Mutational analysis of a nanobody against small archaeal modifier protein 2

A lone cysteine sits in the middle of the site examined here, on a beta strand of small archaeal modifier protein 2 from an unclassified Methanothrix. The binder is a nanobody. All structures and binding effects described here are computed, and none has been measured.

Target sequence: MAVVEATLVKGKEETRKSVCLPDGATYYDLLDALQVNSETVMVLRDGQPVPEDDRIGPGSIRILQVVSSG

Starting nanobody: QVQLQESGGGLVQAGSSLRLACAATGSLSSFYRVGWYRQAPGKQRGMVAIIDKGGSTVYADSVKGRFTISRDNAKNTVYLQMNSLKPEDTATYYCHATRSKYIILDDPGPDYWGQGTQVTVSS

Backbone model:
């Protein structure tokens, strides 16, 4: 069990969230916990896009709102 | 249908120890996470310690090395052993239990909270 901190970025607004997740959690699991639609965001680790099915690694996590419609 | 009741709070001097207990109606072993949160007057509720179903634990940095969370499934109880208490530990301490594998620490959700027990640490 680990605590993961992520920053939700929506335009100029940034919101920090700390989420307790099971060991081996993926970025999909993080998005699910935050109730974020994975199709509307890009996940960055230290500024670089990561596949959402990767296990969460070290580094700062930013979740950018990139799509407002489907 | 699940009720949580905290006990073990009180007024103590700095450096003292206290043990909080959280007793549940119903089985605590059915919850994925059980934990302790605290809230001082004028502050937001913050996580103190969480224990999961497998016995893995997480602590707030401010309490690491001083506080220990444990669970006794036979007694249906979760404990918080608080050593080397400081005035900064003064707060109402709440027990929280959830069946969710995920928990957002500043918004852990409505299910299930105890009523709280006061811990006051004087210098």
């Amino acid at each position: 069990m680990a605590v993961v901190e992520a920053t939700l970025v929506k335009g100029k607004e940034e919101t920090r969230k700390s989420v307790c997740l099971p060991d081996g959690a993926t970025y999909y699991d993080l998005l699910d916990a935050l109730q974020v639609n994975s199709e509307t965001v890009m996940v960055l680790r230290d500024g670089q896009p990561v596949p959402e099915d990767d296990r969460i690694g070290p580094g700062s996590i930013r979740i950018l709102q990139v799509v407002s419609s489907g | 249908q699940v009720q949580l009741q905290e006990s073990g709070g009180g007024l103590v001097q700095a450096g003292s120890s206290l043990r909080l207990a959280c007793a549940a109606t119903g089985s605590l072993s059915s919850f994925y996470r059980v934990g302790w949160y605290r809230q001082a007057p004028g502050k937001q509720r913050g996580m103190v310690a969480i224990i999961d179903k497998g016995g893995s634990t997480v602590y707030a940095d401010s309490v690491k090395g001083r506080f220990t969370i444990s669970r006794d499934n036979a007694k249906n109880t979760v404990y918080l052993q608080m050593n080397s208490l400081k005035p900064e530990d003064t707060a109402t301490y709440y027990c929280h239990a959830t069946r969710s594998k995920y928990i957002i620490l500043d918004d852990p959700g409505p299910d299930y909270w105890g009523q709280g027990t006061q811990v006051t640490v004087s210098s």

Residues are numbered sequentially along each chain, with no antibody numbering scheme. On the target, the site comprises the strand from Lys17 through Cys20 to Leu21, the following Pro22, the N-terminal Met1 to Val3, and the helical Ala33 and Leu34. The nanobody initially meets the N terminus mainly with CDR2, and the strand and helix mainly with CDR3. Each trial mutates the best design so far, called the reference, and is compared with it.

The first trial is T57F, in CDR2, where the nanobody's Thr57 only grazes target Met1. The mutation is predicted to leave the interaction with the target alone. Phenylalanine makes the same marginal contact, which suggests that the added ring finds little to pack against. The starting design remains the reference.

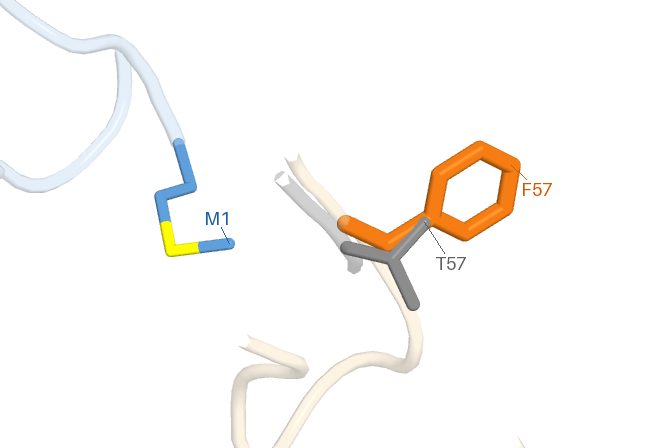
T57F near target Met1, with the old side chain in gray, the new one in orange and target residues in blue. The close-ups each come from a single predicted structure, whose polar contacts are dashed; a bond that most other predictions lack is treated as absent in the text.

I104V shortens a CDR3 isoleucine that lightly contacts target Lys17, Ser18, Val19, Ala33 and Leu34. In the model, it appears beneficial to binding. Valine packs against Leu34, and the nanobody's Asp106 gains a salt bridge to target Lys17. Removing a methyl group while keeping the branched hydrophobic shape may let the loop settle better between the target's strand and helix. I104V enters the reference.

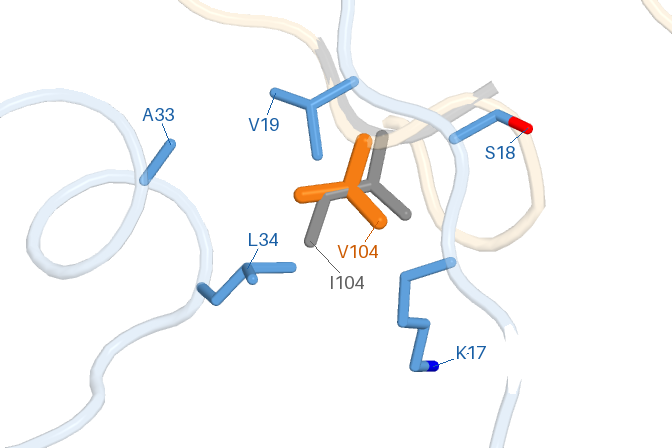
I104V with target Lys17, Ser18, Val19, Ala33 and Leu34.

V58L lengthens a CDR2 valine that rests against target Met1 and Val3. Scoring it suggests poorer predicted binding. Leucine keeps Val3 but loses Met1. Elsewhere, the nanobody's Ile103 replaces its Ile50 in packing on target Cys20, and the salt bridge to Lys17 disappears. These scattered changes suggest that the longer side chain shifts how the two proteins sit together. Val58 is retained.

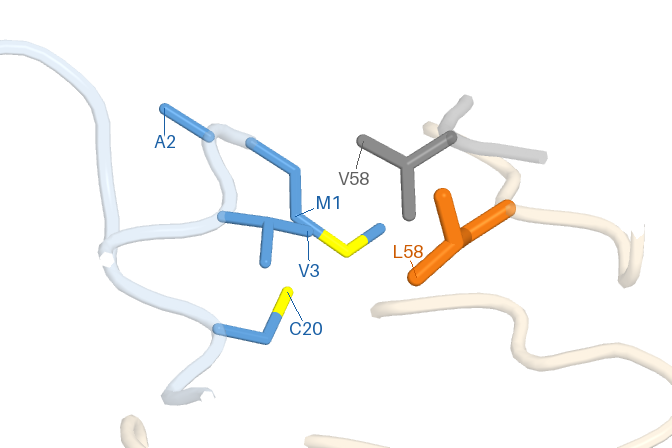
V58L with target Met1, Ala2, Val3 and Cys20.

The next trial combines T57W and I103F. The nanobody's Thr57 has only its faint contact with target Met1, while Ile103 in CDR3 forms a main-chain hydrogen bond with the backbone of target Cys20. Together the mutations greatly weaken the predicted interaction. No reliable pose emerges, so the new residues cannot be assigned contacts. A ring at 103 could obstruct the backbone pairing, but this trial does not separate the two mutations. Neither is kept.

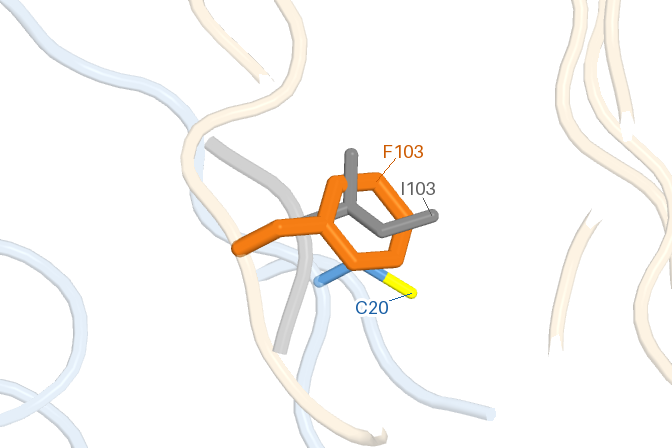
I103F with target Cys20.

S100N and Y102G are made together in CDR3. Ser100 has no lasting contact with the target, whereas Tyr102 packs against target Leu21, Pro22, Asp29, Asp32 and Ala33 and hydrogen-bonds to Asp29. The pair appears beneficial to computed binding. Asn100 also stays clear of the target, and Gly102 just brushes Cys20, Leu21 and Ala33. The nanobody's Tyr32 now reaches target Pro22, while the Lys17 salt bridge is lost.

The contacts do not readily explain this gain, since many are given up. Glycine may allow a more favorable loop conformation, although the credit cannot be divided between the mutations. Both are carried forward.

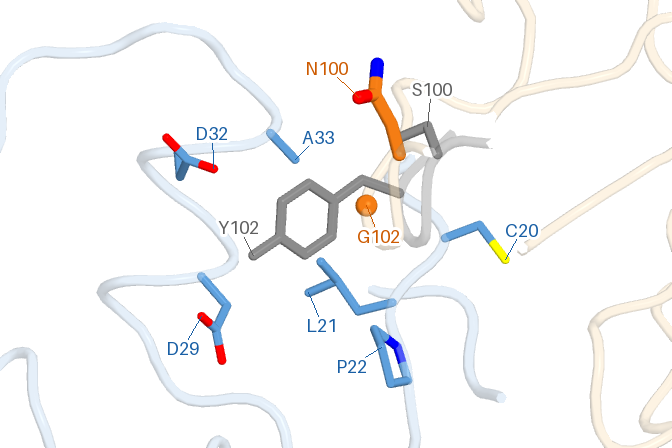
Y102G and S100N with target Cys20, Leu21, Pro22, Asp29, Asp32 and Ala33.

L105H replaces a CDR3 leucine that lies against target Val3, Ser18 and Cys20 and shares a backbone hydrogen bond with Ser18. Scoring it suggests far poorer predicted binding, and the complex can no longer be modelled with confidence. A flat, polar imidazole is probably a poor substitute for an aliphatic side chain on this largely nonpolar patch. Leu105 stays.

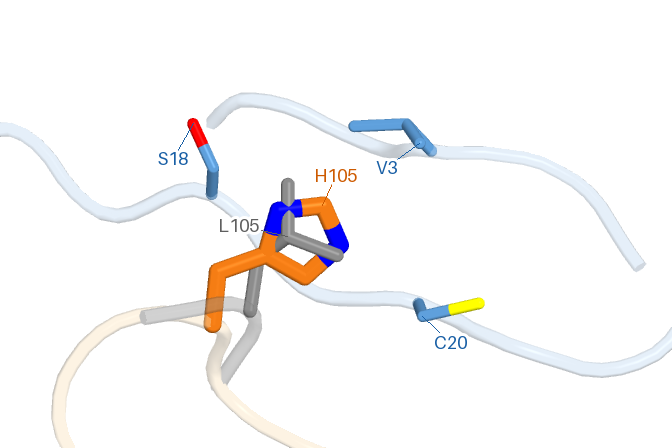
L105H with target Val3, Ser18 and Cys20.

R99D reverses the charge of a CDR3 residue that makes no consistent contact with the target. The predicted interaction is essentially unaffected. Aspartate is no more engaged than arginine, and the position seems too far from the target for its charge to matter much. The reference keeps Arg99.

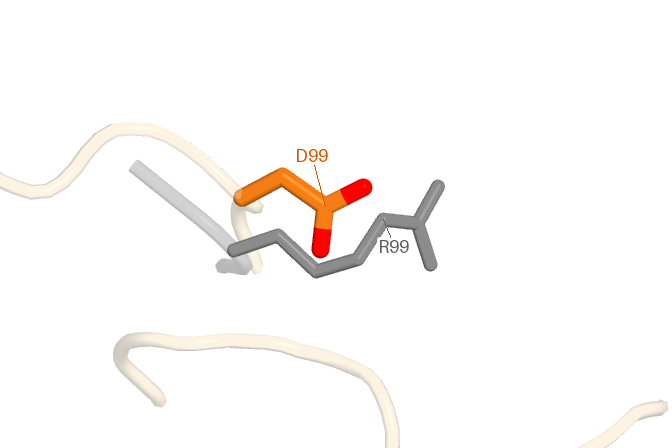
R99D, with no target residue close enough to be drawn.

G102S adds a small polar side chain where the nanobody's glycine skims target Cys20, Leu21 and Ala33. It appears detrimental to modelled binding. Serine touches the same residues and Pro22 only lightly, and the nanobody's Tyr32 loses its packing on Pro22. Serine may give up glycine's conformational freedom without reaching far enough to form a compensating interaction. Gly102 is retained.

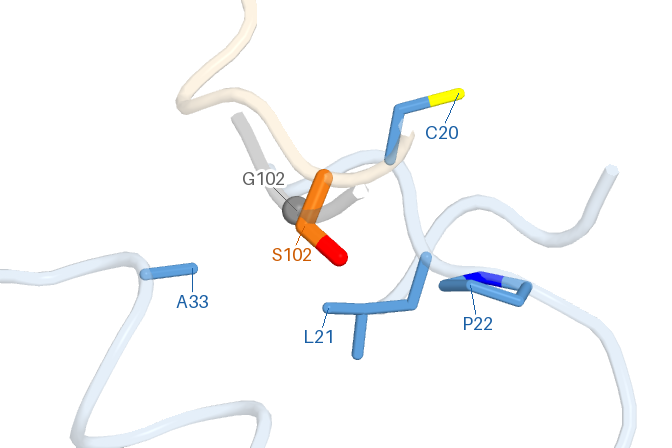
G102S with target Cys20, Leu21, Pro22 and Ala33.

L105F returns to the nanobody leucine that covers target Val3, Ser18 and Cys20 and pairs with the Ser18 backbone. The calculation suggests much poorer binding, with no dependable pose. Phenylalanine is hydrophobic, so polarity alone does not account for the results at this position. Both it and histidine carry rigid rings, and the likelier requirement is leucine's size and branched shape. The reference is unchanged.

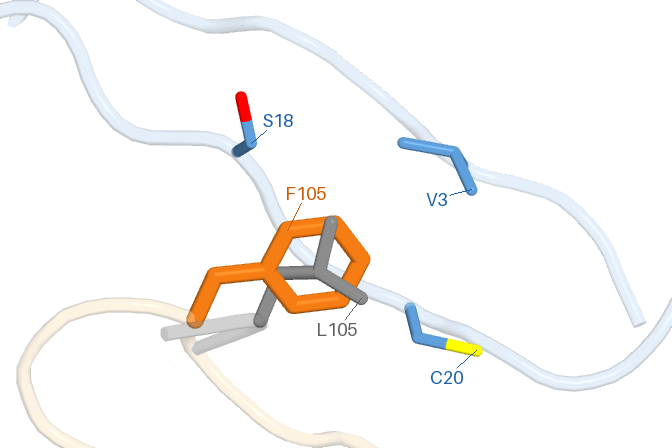
L105F with target Val3, Ser18 and Cys20.

V104M places a longer, flexible side chain where the nanobody's valine packs on target Leu34. The mutation weakens the predicted interaction. Methionine keeps Leu34 and extends to Lys17, so the loss comes despite wider contact. Both isoleucine and methionine fare worse than valine, which points to a space best filled by a compact residue. Val104 stays.

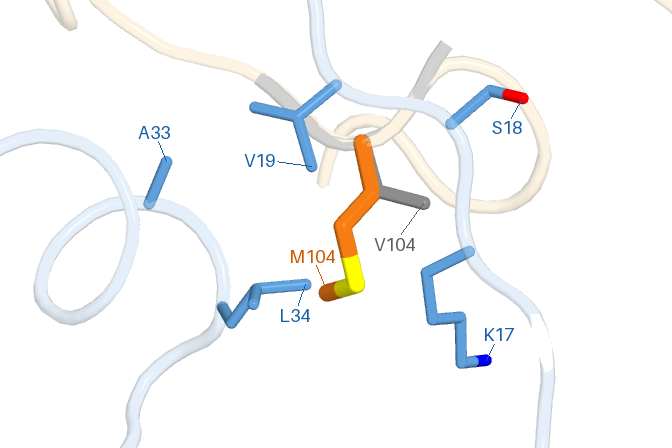
V104M with target Lys17, Ser18, Val19, Ala33 and Leu34.

I103W alters only the CDR3 residue whose backbone bonds to target Cys20. It appears strongly detrimental to computed binding, and the model finds no convincing arrangement of the complex. Tryptophan has the same backbone groups as isoleucine, so its bulk presumably keeps the two chains from closing. This also makes I103F a plausible cause of the earlier loss with T57W, without establishing it. Ile103 is retained.

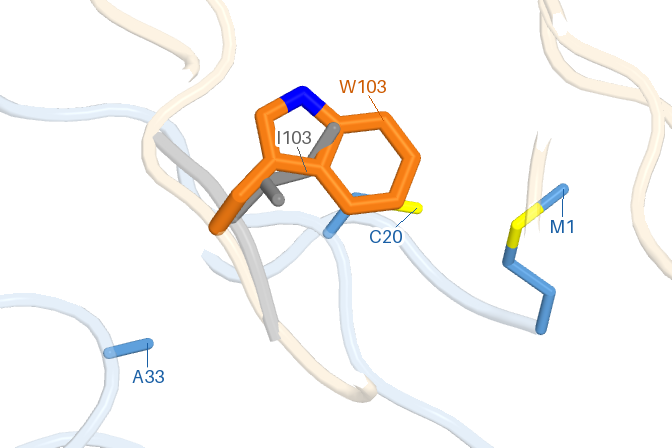
I103W with target Met1, Cys20 and Ala33.

G102D introduces a negative charge at the nanobody glycine that lies loosely beside target Cys20, Leu21 and Ala33. Scoring it suggests a large drop in predicted binding, and no trustworthy pose is obtained. The tyrosine formerly at this position reached target Asp29 and Asp32, so an aspartate here would probably be repelled by those carboxylates, in addition to restricting the loop. The mutation is discarded.

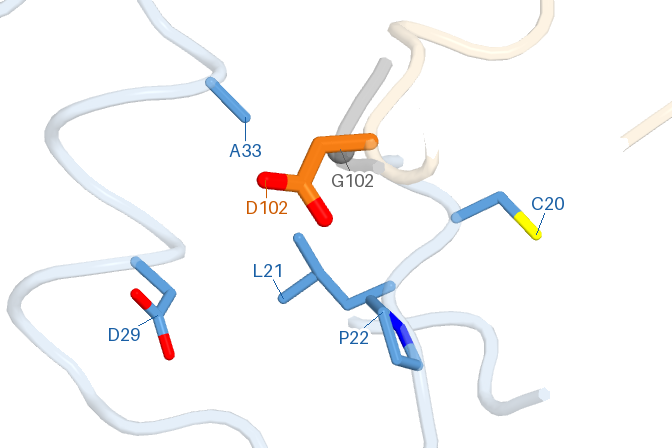
G102D with target Cys20, Leu21, Pro22, Asp29 and Ala33.

I51K puts a charged residue in place of a CDR2 isoleucine that has only a glancing contact with target Met1. The predicted interaction stays about the same. Lysine makes no persistent target contact, and the packing of the nanobody's Tyr32 on target Pro22 lapses. Neither contact seems to contribute much on its own. The reference keeps Ile51.

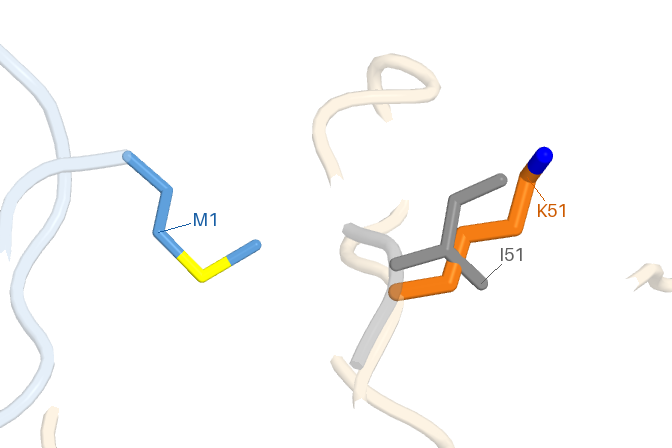
I51K near target Met1.

D52N and S56Q together change two CDR2 residues that pack on target Met1, with Ser56 also hydrogen-bonding to its backbone. The combination appears detrimental to modelled binding. Asn52 and Gln56 preserve all of these interactions, so the contacts do not explain the decline. One possibility is that Asp52's negative charge complements the amino terminus of the target, but the longer side chain at 56 could equally be responsible. Neither mutation is kept.

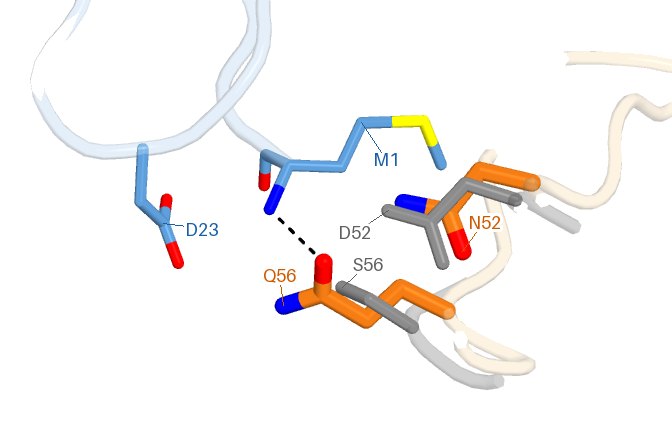
S56Q and D52N with target Met1 and Asp23.

D52L makes a hydrophobic substitution at the nanobody aspartate that packs against target Met1. Scoring it suggests far poorer predicted binding, and the pose becomes too uncertain to interpret. Although leucine might seem a natural partner for methionine, the aspartate may be needed for its charge or for hydrogen bonds that shape CDR2. Either role would also be consistent with the milder loss in the variant containing asparagine. Asp52 stays.

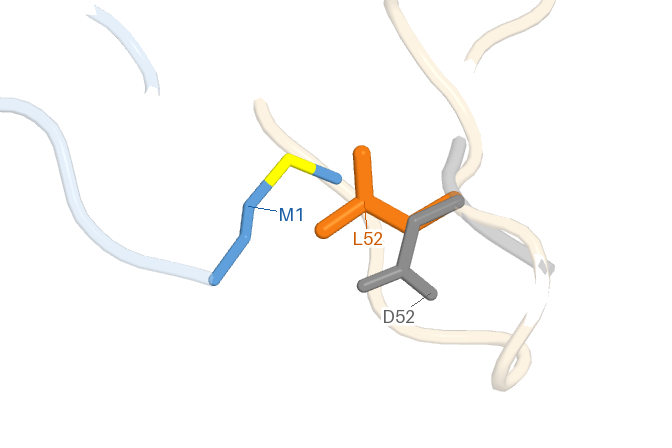
D52L near target Met1, with the variant laid onto the earlier design's pose.

K101F replaces a CDR3 lysine that rests on target Pro22. The mutation leaves the predicted interaction roughly where it was. Phenylalanine spreads across target Leu21, Pro22 and Asp29, and the nanobody's Asp106 regains its salt bridge to Lys17. The added contacts bring no clear benefit, perhaps because they are offset by removing a positive charge near the acidic Asp29. Lys101 is retained.

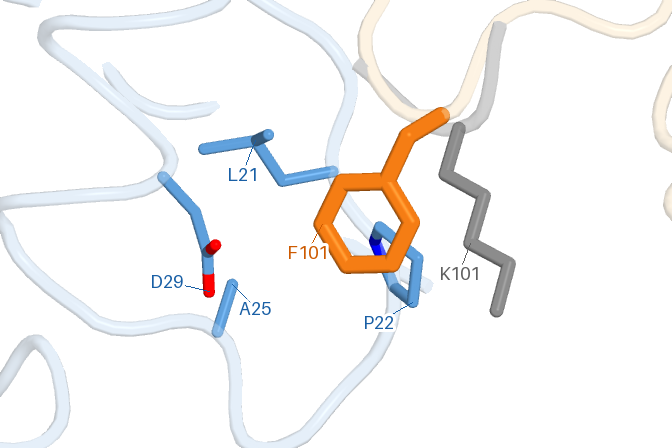
K101F with target Leu21, Pro22, Ala25 and Asp29.

R33A truncates a CDR1 arginine that packs against target Met1 and Cys20. It appears highly beneficial to computed binding. The new alanine has no stable contact with the target, while the salt bridge between the nanobody's Asp106 and target Lys17 returns. That bridge also formed with K101F to no clear advantage, so it is unlikely to explain the gain. More probably, the arginine crowded the interface or held a charge against nonpolar side chains, and its removal lets the remaining contacts fit better. R33A joins the reference.

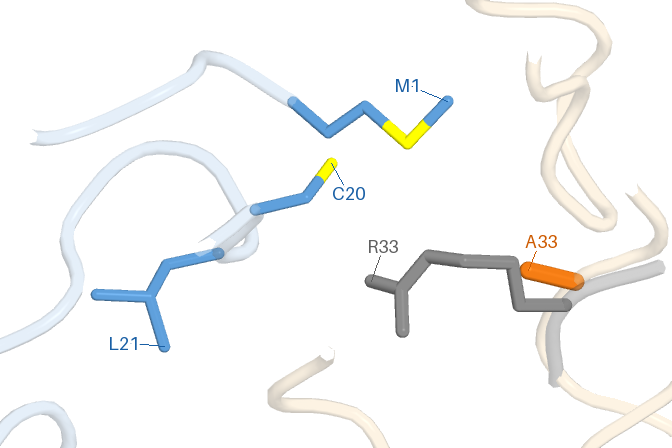
R33A with target Met1, Cys20 and Leu21.

G102K brings a long, positively charged side chain to the nanobody position where glycine only brushes target Cys20, Leu21 and Ala33. Scoring it suggests essentially unchanged predicted binding. Lysine packs on target Leu21, Asp29 and Ala33 and forms salt bridges with Asp29 and Asp32. The nanobody's Val58 gains contact with target Ala2, while its Tyr32 loses Pro22. Favorable charge pairing may repay the cost of giving up glycine, which serine and aspartate could not do, although those were tested before R33A. Gly102 stays.

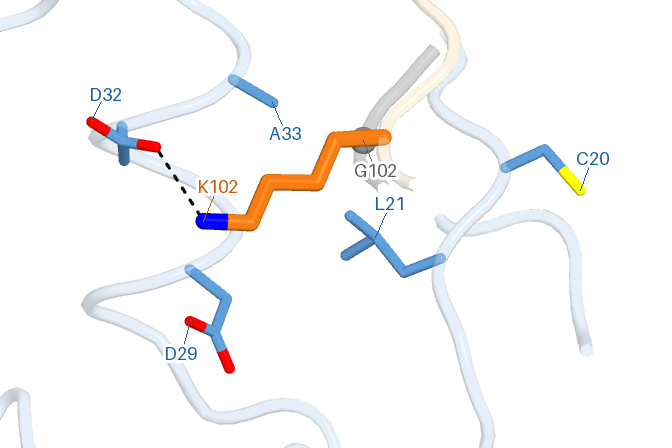
G102K with target Cys20, Leu21, Asp29, Asp32 and Ala33.

D106Q neutralizes the CDR3 aspartate that forms a salt bridge with target Lys17. The predicted interaction is about as strong as before. Glutamine packs against Lys17 and Ser18 and hydrogen-bonds to Ser18, including its backbone. These polar contacts apparently substitute for the salt bridge, which has come and gone across the trials without tracking their outcomes. The reference keeps Asp106.

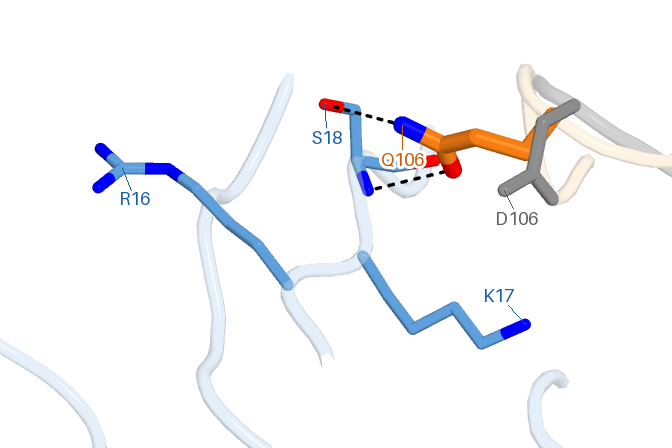
D106Q with target Arg16, Lys17 and Ser18.

The best design overall carries R33A, S100N, Y102G and I104V. It is predicted to bind far better than the starting nanobody, and its interface is modelled with confidence.

Final nanobody: QVQLQESGGGLVQAGSSLRLACAATGSLSSFYAVGWYRQAPGKQRGMVAIIDKGGSTVYADSVKGRFTISRDNAKNTVYLQMNSLKPEDTATYYCHATRNKGIVLDDPGPDYWGQGTQVTVSS

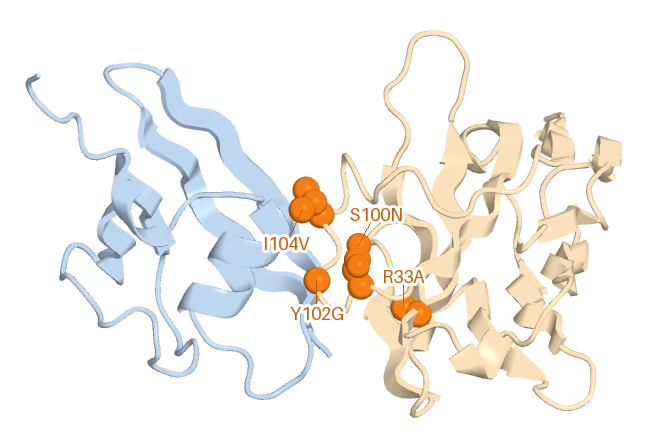
The final complex, with the target in pale blue, the nanobody in pale orange and the side chains that differ from the start as orange spheres.

The predictions favor a binder that pairs its CDR3 backbone with the target's strand, joining Ile103 to Cys20 and Leu105 to Ser18. This segment does best with aliphatic side chains of the appropriate size: isoleucine at 103, a compact valine at 104 against target Leu34, and leucine at 105 against target Val3. Around target Met1, the predicted interface rests on the nanobody's Ile50, Asp52, Ser56 and Val58, with the acidic residue at 52, the short hydroxyl side chain at 56 and the small hydrophobe at 58 preferred over the alternatives tried. Nanobody position 33 is much better as alanine than as arginine.

At the margins, the predictions allow more choice. Nanobody position 102 favors glycine, or a lysine able to reach target Asp29 and Asp32. Position 101 accepts lysine or phenylalanine over target Pro22, position 106 accepts aspartate or glutamine beside target Lys17, and positions 51, 57 and 99 tolerate the single substitutions tried. The changes to avoid in the binder are rings at 103 or 105, longer side chains at 58 or 104, leucine at 52, and serine or especially aspartate at 102. Across this site, the predictions reward an uncrowded fit more than additional contacts.